# Mutating an antibody Fv against a DUF1653 protein

The target is a DUF1653 domain-containing protein from Bacillaceae. Its site is a patch of strands and adjoining loops, mixing hydrophobic side chains, exposed backbone and charged groups.

Target sequence: MDNKKVKIYRYYKGGIYLVTGKGKQTGTNEEMVIYEDAKGNTWIEPQSTFMADIEVCGVKVPRFEHLGNFYKSN

Starting antibody Fv: VH: EVQLVQSGAEVKKPGSSVKVSCKASGYTFNDDLIHWVRQAPGQGLEWIGEILTYYELAKYNQKFKDRATLTVDKSTSTAYMELSSLRSEDTAVYYCARSEDGSFKDQLSVWGQGTLVTVSS VL: DIQMTQSPSSVSASVGDRVTITCKASQSVRNHLAWYQQKPGKSPKLLIYKVGNLQSGVPSRFSDSGSGTDFTLTISSLQPEDFATYFCQQIRHSPKTFGGGTKVEIK

Folding the sequences together gives this model.
Amino acid sequence: MDNKKVKIYRYYKGGIYLVTGKGKQTGTNEEMVIYEDAKGNTWIEPQSTFMADIEVCGVKVPRFEHLGNFYKSN
Amino acid sequence: EVQLVQSGAEVKKPGSSVKVSCKASGYTFNDDLIHWVRQAPGQGLEWIGEILTYYELAKYNQKFKDRATLTVDKSTSTAYMELSSLRSEDTAVYYCARSEDGSFKDQLSVWGQGTLVTVSS
Amino acid sequence: DIQMTQSPSSVSASVGDRVTITCKASQSVRNHLAWYQQKPGKSPKLLIYKVGNLQSGVPSRFSDSGSGTDFTLTISSLQPEDFATYFCQQIRHSPKTFGGGTKVEIK
């Protein structure tokens, strides 16, 4: 049945992050991504920055690489 | 030294389940990606799935999705693979494996010793 | 799913020979490929990952090349310890599928 799909990203400097939600910033109406790290902290940043590419040693890589959809293990 | 040590060989009847353990040592288990791979006698390698140990989230090869369950016990630094509704075709050596760099890389540089699961009447 | 077609399935070779093994992916995996060596009764051993990155402790006679869909592993001068089965694996998308293997035998 419906196992909740969970979006997992790898940060270019290392670490795995779990996207928990999206929202709009009041006032600016900017799209924001809400995510957690493996220490239990919650982070919020603009979607444009989260989804951006960056250059590492002359190679263009995503700042947060989408690792596909994972499922909760029962 | 990073190591993965698996549980011993098992003999199972068709229709039953098996749960293979994979104990990790020599590193911090809490931010890791453990893969499970099997190899039938005389055959190639088949990827079963992977589990993120901190988040306890798994991704499965579609072939196994309805029968395989990947779990972890963080308190013992142990990953588990359970395969249900066993058939003779499931006779294989089952491996756990990871990258030396944990969840940062996908190449499998550290392998468990393998667990032979034999399914026979 | 990305299928990995590995060839040849076996090769008979002598010590000192140059051995070439190919892998073809059913769709692009960019450079996200790994090569493994497996001896009978042993776990696979990582040789090379992400094209050109030799795993620590692996002799320099092992090299690889390729990008996208077509990849090659080369053993420049085969040694007695190199008689084994070799597998490629694409590591870009789950399921992270393996090639069917290539057995390198003495003959």
């Amino acid at each position: 049945m419906d196992n909740k799909k969970v979006k997992i990203y790898r940060y270019y400097k290392g670490g795995i992050y779990l996207v928990t939600g999206k929202g709009k910033q009041t006032g600016t109406n900017e799209e924001m991504v809400i995510y957690e790290d493996a220490k239990g902290n919650t982070w919020i940043e603009p979607q444009s920055t989260f989804m951006a590419d960056i250059e590492v040693c002359g190679v263009k890589v995503p700042r947060f690489e989408h690792l596909g959809n994972f499922y909760k293990s029962n | 030294e990073v190591q993965l040590v698996q549980s011993g060989a098992e003999v199972k009847k068709p229709g039953s389940s098996v749960k293979v353990s994979c104990k990790a040592s020599g590193y911090t288990f809490n931010d890791d990606l453990i893969h499970w791979v099997r190899q039938a006698p005389g055959q190639g390698l088949e990827w079963i799935g992977e589990i993120l140990t901190y988040y306890e989230l798994a991704k499965y090869n579609q072939k196994f999705k309805d029968r395989a369950t990947l779990t972890v016990d963080k308190s013992t630094s142990t990953a588990y693979m359970e395969l249900s509704s066993l058939r003779s075709e499931d006779t294989a050596v089952y491996y756990c494996a990871r990258s030396e760099d944990g969840s940062f890389k996908d190449q499998l540089s550290v392998w468990g010793q393998g667990t032979l699961v034999t399914v026979s009447s | 799913d990305i299928q990995m077609t590995q060839s040849p399935s076996s090769v008979s070779a002598s010590v000192g020979d140059r051995v070439t093994i190919t892998c073809k992916a059913s769709q692009s995996v960019r450079n996200h490929l790994a090569w493994y060596q497996q001896k009978p009764g042993k776990s696979p051993k990582l040789l090379i990952y992400k094209v050109g990155n030799l795993q620590s402790g692996v002799p320099s006679r092992f090299s690889d090349s390729g990008s996208g869909t077509d990849f090659t592993l080369t053993i420049s001068s085969l040694q007695p310890e190199d008689f084994a089965t070799y597998f490629c694996q694409q590591i870009r998308h789950s399921p992270k599928t393996f090639g069917g293997g290539t057995k390198v035998e003495i003959k």

All structures and binding effects here are computed rather than measured, and could be mistaken. Numbering runs sequentially along each chain, and binder residues are marked heavy or light.

At the start, heavy L52, Y55 and L57 in CDR-H2 cover target V6, I8, I16, L18 and F70. Heavy E56 and A58 pair with the backbone of target S73 and Y71. In CDR-H3, heavy D106 forms a salt bridge with target R10. Each variant is made from, and compared with, the baseline: the best design so far.

## Heavy A58M

Should we worry that heavy A58M might wreck binding?

Result: No, predicted binding is about the same.

Methionine keeps the backbone hydrogen bond with target Y71 and adds contact with target S73, but heavy E56 loses its backbone bond to that serine. Gain and loss may cancel. The baseline stays.

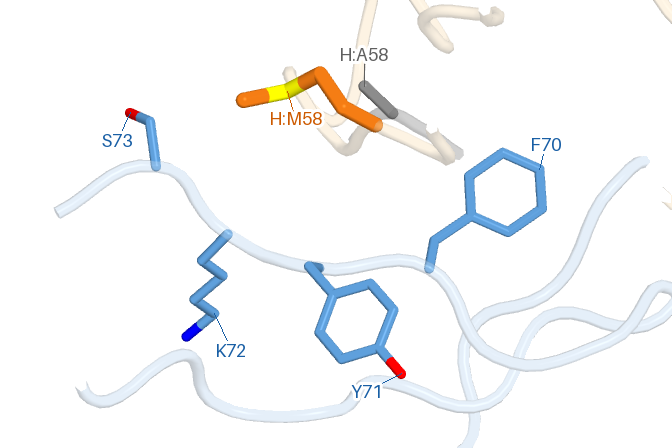
Heavy A58M beside target F70, Y71, K72 and S73, with the old side chain gray, the new one orange and target residues blue. Only one of the repeated predictions is pictured each time, with dashes for its possible hydrogen bonds; some don't hold up in repeat predictions, and the text doesn't count them.

## Heavy K105V

Would heavy K105V be a step backward?

Result: No, the prediction is more like standing still.

This CDR-H3 lysine has no lasting contact with the target, and valine only grazes target R10, so there is probably little to gain or lose. The mutation is not kept.

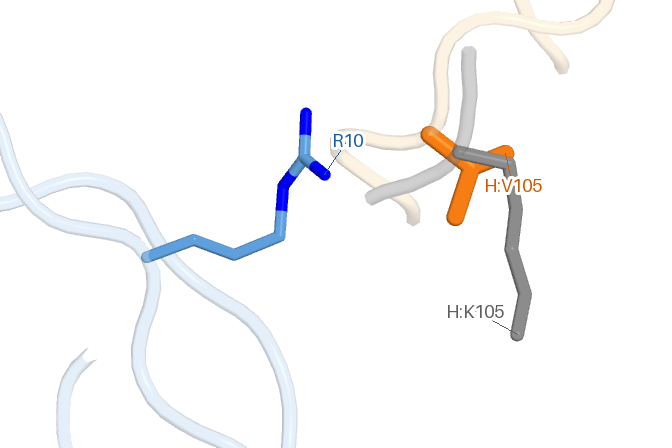
Heavy K105V near target R10.

## Heavy D31H + Y54W

Does heavy D31H + Y54W undermine what the baseline does well?

Result: No, it is predicted to keep pace.

In CDR-H1, heavy D31 only brushes target G15 and I16, whereas histidine rests on target A38. Heavy W54 preserves tyrosine's interactions with target A38 and also reaches K39. Heavy F104 gains packing but loses its backbone bond to target R10, perhaps an even trade. Neither mutation is kept.

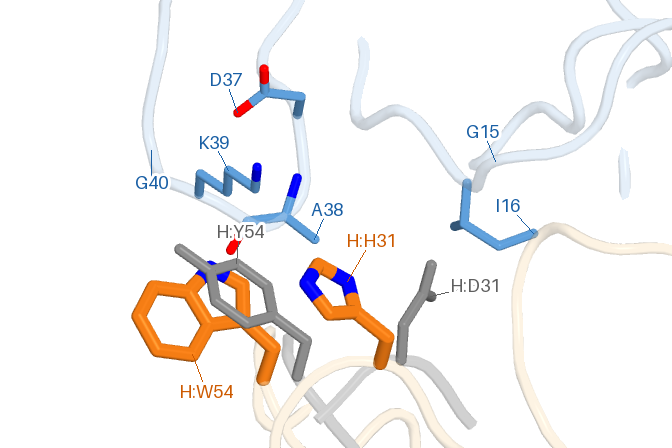
Heavy Y54W and D31H with target I16, A38 and K39.

## Heavy Y55M + E56P + K105N + D106Y

Were the binder to carry heavy Y55M + E56P + K105N + D106Y, how would it fare?

Result: Likely worse than the baseline, by prediction.

No reliable pose emerges, so the reasons are inferred. Methionine lacks the hydroxyl that heavy Y55 offers the target backbone, proline may disturb the pairing with target S73, and losing heavy D106 removes the salt bridge to target R10. The baseline stays.

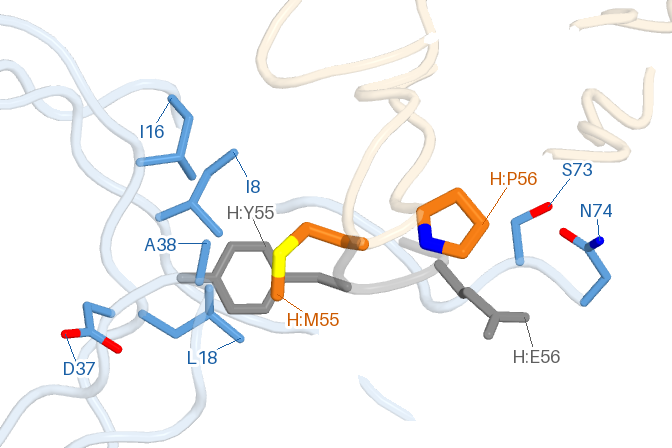
Heavy Y55M and E56P with target I16, L18, A38 and S73.

## Heavy L52I + Y55W

Does heavy L52I + Y55W impair binding?

Result: No, it greatly improves predicted binding.

Heavy Y55 touches target I16 and L18 and bonds to nearby backbone. Tryptophan spreads across target I8, I16, Y17, L18 and E36 through A38, with a hydrogen bond to E36. Its broad ring and NH donor plausibly suit a hydrophobic patch with a polar edge.

Heavy I52 keeps target I8 and F70 but lets go of I16, while heavy Y54 gains a bond to the target G40 backbone. The two mutations share the credit and enter the baseline together.

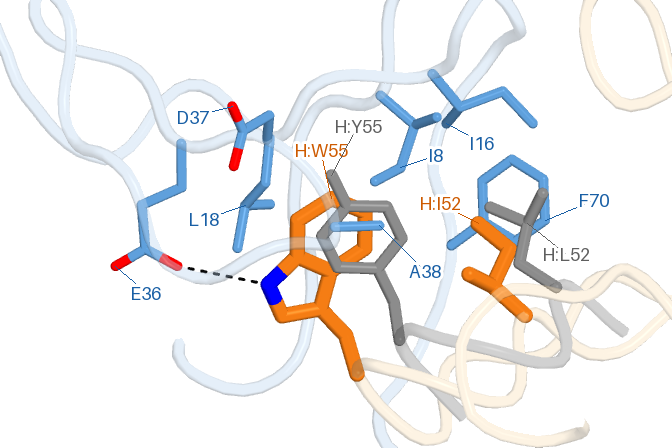
Heavy Y55W and L52I with target I8, I16, L18, E36 and F70.

## Heavy I52H + Y54F + A58L + D106H

Would the binder bind better or worse after heavy I52H + Y54F + A58L + D106H?

Result: Far worse, according to the prediction.

The binder cannot be placed with confidence. Possible causes include a polar histidine against target I8 and F70, loss of the hydroxyl that bonds to target G40, and loss of the charge facing target R10. The baseline stays.

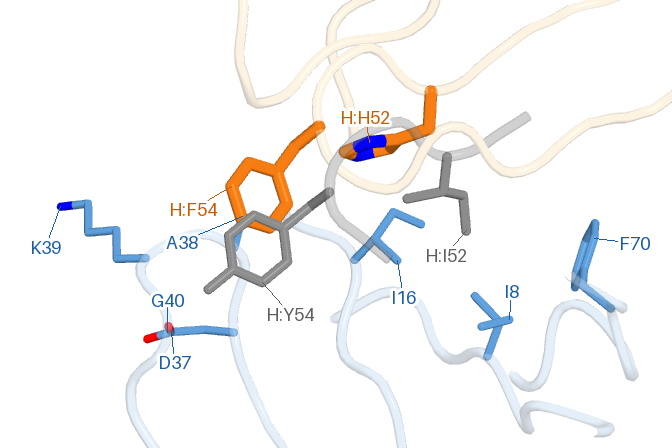
Heavy Y54F and I52H with target I8, A38, G40 and F70.

## Heavy D101F

Is there reason to fear that heavy D101F will spoil binding?

Result: No, it is expected to enhance it.

The CDR-H3 aspartate has no regular partner on the target. Phenylalanine lies against target R10, I16, L67 and F70, and its backbone bonds to that arginine. Covering this largely hydrophobic surface appears to outweigh losses elsewhere, including heavy F104's backbone bond to target R10. The mutation joins the baseline.

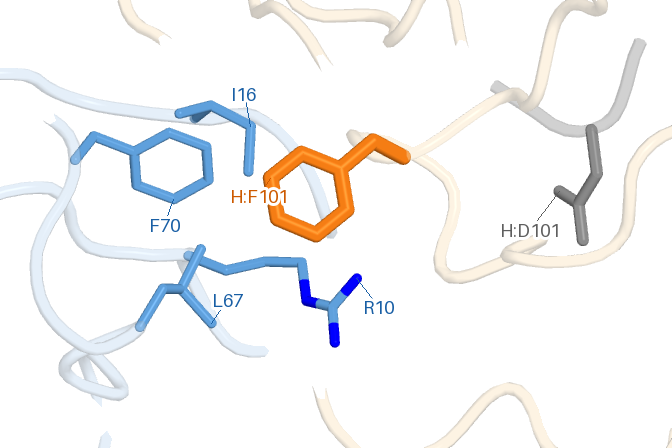
Heavy D101F with target R10, I16, L67 and F70, the old binder overlaid on the new pose.

## Heavy D31A + Y54D + W55S + F104G

Would heavy D31A + Y54D + W55S + F104G set this binder back?

Result: Yes, predicted binding worsens sharply.

There is no dependable model of the complex. The variant strips away the aromatic rings covering target I16, L18, A38 and Y12, and the smaller replacements probably cannot fill that space. It is discarded.

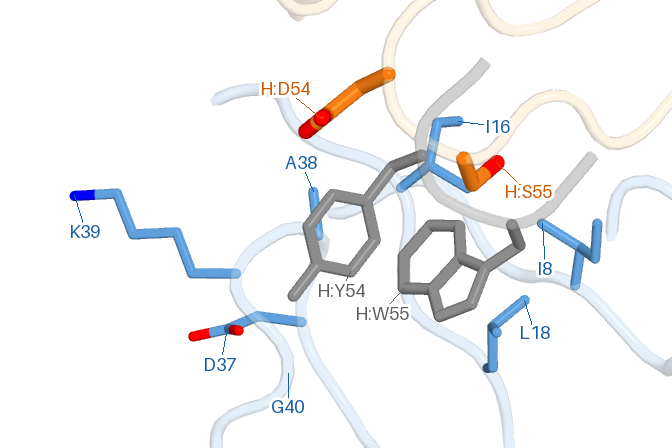
Heavy W55S and Y54D with target I16, L18, A38 and G40.

## Heavy Y54H + K59T + F104P + D106A

Does heavy Y54H + K59T + F104P + D106A undercut the baseline's strengths?

Result: Yes, it is predicted to undercut them severely.

Heavy H54 and T59 still bond to the target backbone, at A38 and N69 instead of G40 and L67. The larger damage may be in CDR-H3: heavy P104 gives up phenylalanine's contact with target R10, Y12 and G14, and heavy A106 cannot form the salt bridge. The baseline stays.

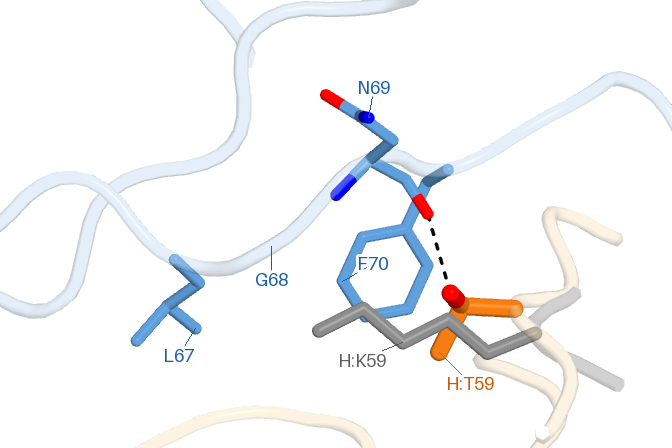
Heavy K59T beside target L67, G68, N69 and F70.

## Heavy E56W

How would a binder carrying heavy E56W compare with the baseline?

Result: It is expected to fare worse.

Glutamate and tryptophan make the same backbone bond with target S73, and the large ring finds nothing on the target to rest against. Heavy I52 and W55 even gain packing, so the contacts do not explain the decline. Glutamate stays.

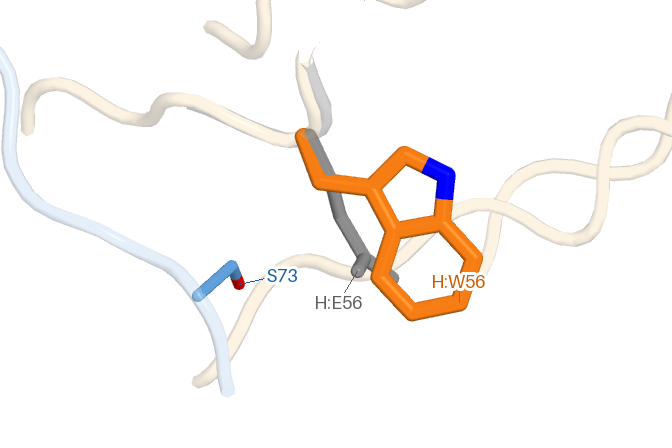
Heavy E56W beside target S73.

## Heavy D31F + L57M + F104W + D106W

Does heavy D31F + L57M + F104W + D106W weaken binding?

Result: Yes, modelled binding is badly impaired.

Heavy F31 reaches target K39 but loses aspartate's bond to the target I16 backbone. Heavy M57 trades target I8 and F70 for L18, and heavy W104 shifts from target Y12 to K13. Heavy W106 touches target I16 and L67 in place of the salt bridge, while light R92 sits close to target R10. That meeting of positive charges may add to the cost. Nothing is kept.

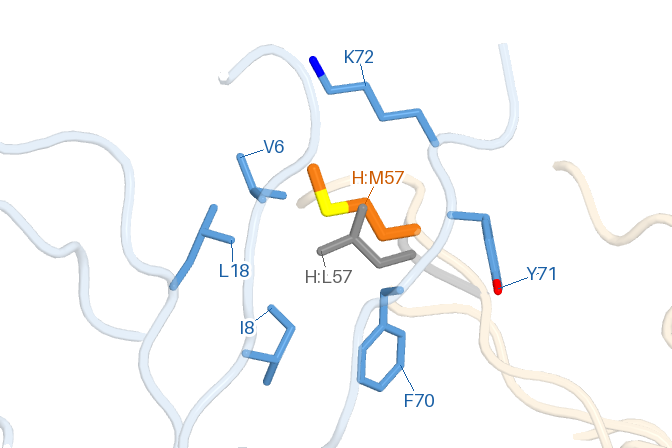
Heavy L57M with target V6, I8, L18, F70 and K72.

## Heavy F104Y + D106Y

Is binding better or worse after heavy F104Y + D106Y?

Result: Worse, as computed.

Heavy Y104 keeps target R10 but loses Y12 and G14. Heavy Y106 touches and hydrogen-bonds to target R10, yet a neutral hydroxyl is probably a poor substitute for aspartate's charge, especially with light R92 again nearby. The baseline stays.

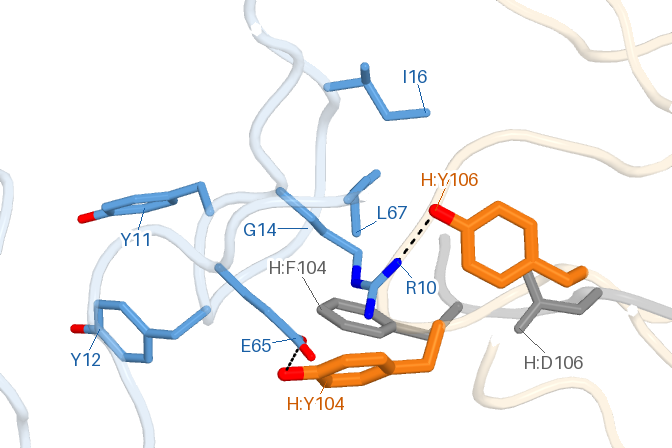
Heavy F104Y and D106Y with target R10, Y12 and G14.

## Heavy D31N + Y54N + L57K + G102K

Should we be concerned that heavy D31N + Y54N + L57K + G102K could ruin binding?

Result: Yes, binding is predicted to worsen greatly.

The pose is too uncertain to read. Heavy K57 would bring a charge to hydrophobic target V6, I8 and F70, and heavy K102 may crowd the spot where glycine pairs with the target G15 backbone. The asparagines may also disturb contacts around target A38. The variant is dropped.

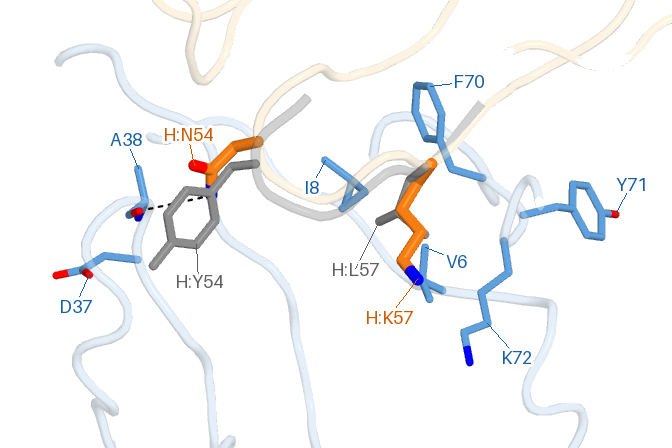
Heavy L57K and Y54N with target V6, I8, A38 and F70.

## Heavy I52L + E56D + S99A + F101E

Would heavy I52L + E56D + S99A + F101E be a backward step?

Result: Yes, computed binding worsens.

Heavy L52 regains target I16, heavy D56 adds hydrogen bonding with target S73, and heavy position 99 remains out of contact. Heavy E101, however, loses phenylalanine's hold on target R10, I16, L67 and F70. That is a plausible cause, since aspartate there also ranks below phenylalanine. The baseline stays.

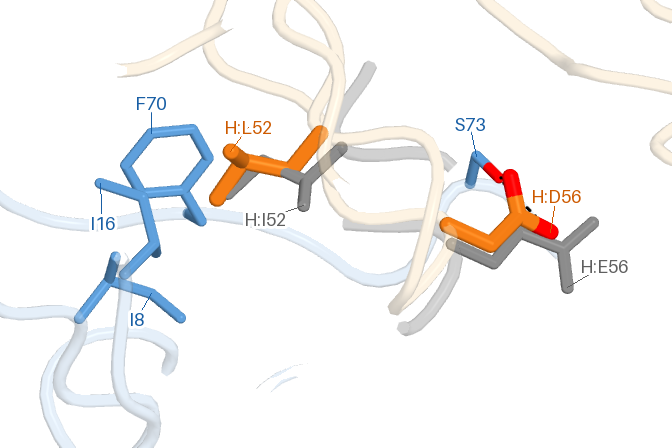
Heavy I52L and E56D with target I8, I16, F70 and S73.

## Heavy L33F + T53P + A58V + K105G

Does heavy L33F + T53P + A58V + K105G erode what the baseline achieves?

Result: No, it is predicted to build on it.

In CDR-H1, heavy L33 scarcely reaches target F70, whereas phenylalanine lies against both I16 and F70. Heavy V58 keeps alanine's backbone bond and adds packing against target Y71 and S73. Heavy P53 and G105 make little or no contact but may alter loop shape.

Elsewhere, heavy E100 gains a backbone bond to target R10, and heavy D31 loses its contacts. Fuller hydrophobic coverage may explain the gain, though no mutation is isolated. All four enter the baseline.

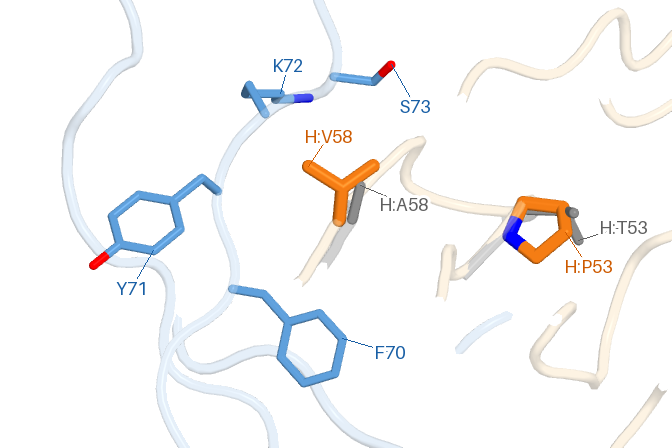
Heavy A58V and T53P with target F70, Y71, K72 and S73.

## Light R30S

With light R30S, how would the binder fare against the target?

Result: Likely on par with the baseline, the prediction suggests.

Serine gives up the CDR-L1 arginine's salt bridge with target E65. Light R92 forms one instead, which may compensate. The baseline keeps light R30.

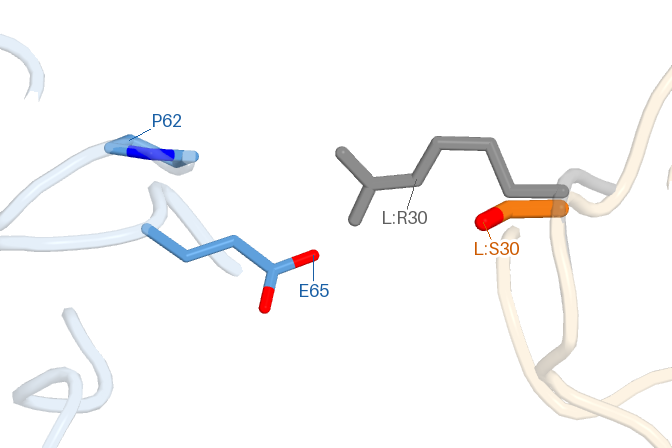
Light R30S near target P62 and E65.

## Heavy N30D + Y54P

Does heavy N30D + Y54P hamper binding?

Result: Yes, predicted binding is impaired.

Heavy N30 only skims target A38, while aspartate forms a salt bridge with target K39. Heavy P54 still touches target A38 but loses tyrosine's bond to the G40 backbone. That loss, or proline's constraint on the loop, may outweigh the new charge pair. Neither mutation is kept.

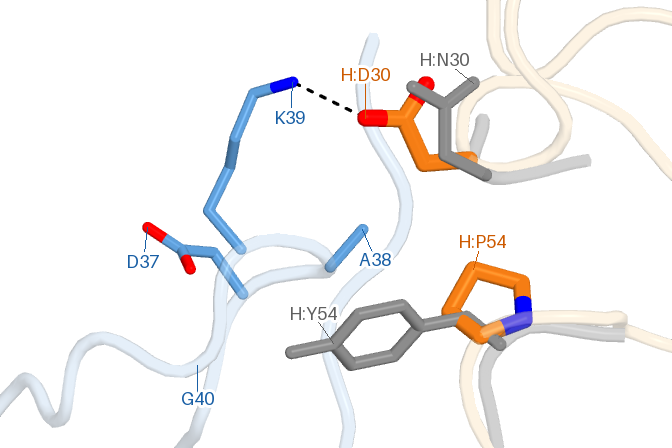
Heavy Y54P and N30D with target A38, K39 and G40.

## Heavy I52L + V58A

Would binding be stronger or weaker after heavy I52L + V58A?

Result: Much weaker, by prediction.

Both mutations restore starting residues. Heavy L52 touches target I8 and F70 as isoleucine does, while heavy A58 keeps its backbone bond but loses packing against target Y71 and S73. Heavy E100, F101 and G102 also lose their backbone bonds to target R10, suggesting that small CDR-H2 changes can affect how CDR-H3 sits. The baseline stays.

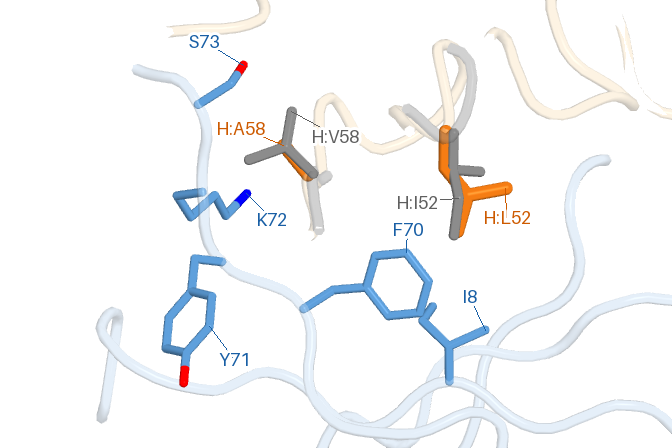
Heavy V58A and I52L with target I8, F70, Y71 and S73.

## The resulting design

The best design carries heavy L33F + L52I + T53P + Y55W + A58V + D101F + K105G, with the light chain unchanged. It is predicted to bind far better than the start, and its interface is modelled with confidence.

Final sequence: VH: EVQLVQSGAEVKKPGSSVKVSCKASGYTFNDDFIHWVRQAPGQGLEWIGEIIPYWELVKYNQKFKDRATLTVDKSTSTAYMELSSLRSEDTAVYYCARSEFGSFGDQLSVWGQGTLVTVSS VL: DIQMTQSPSSVSASVGDRVTITCKASQSVRNHLAWYQQKPGKSPKLLIYKVGNLQSGVPSRFSDSGSGTDFTLTISSLQPEDFATYFCQQIRHSPKTFGGGTKVEIK

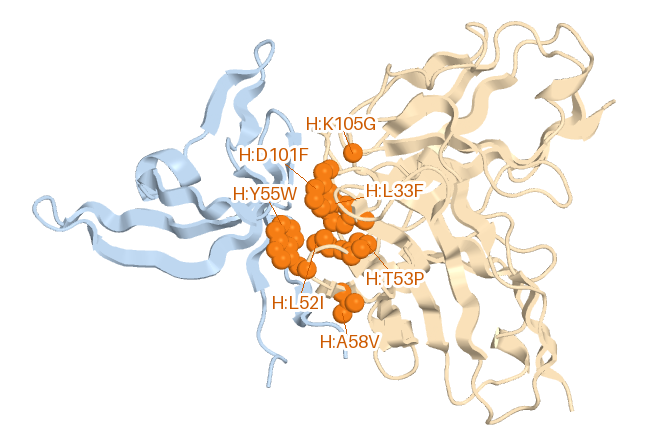
The whole final complex, with the target pale blue, the binder pale orange and side chains that differ from the start as orange spheres.

## What this target wants from a binder

The predictions favor hydrophobic coverage of target V6, I8, I16, L18 and F70, using aromatic rings at heavy 33, 55 and 101 and branched aliphatic side chains at heavy 52 and 57. Among the gains, only heavy D101F is isolated by a single mutation.

Around that patch, they favor backbone pairing from heavy E56 and V58 to target S73 and Y71, with valine adding packing. At heavy 54, they favor a large aromatic that can donate a hydrogen bond. Target R10 appears to want both CDR-H3 backbone bonds and a negative charge at heavy 106: every variant replacing that aspartate fares worse, although none changes it alone. Heavy 105 and light 30 appear more tolerant.

The predictions argue against shrinking the interface aromatics, putting charged or polar groups on the hydrophobic patch, placing tryptophan at heavy 56, and leaving target R10 without an acidic partner.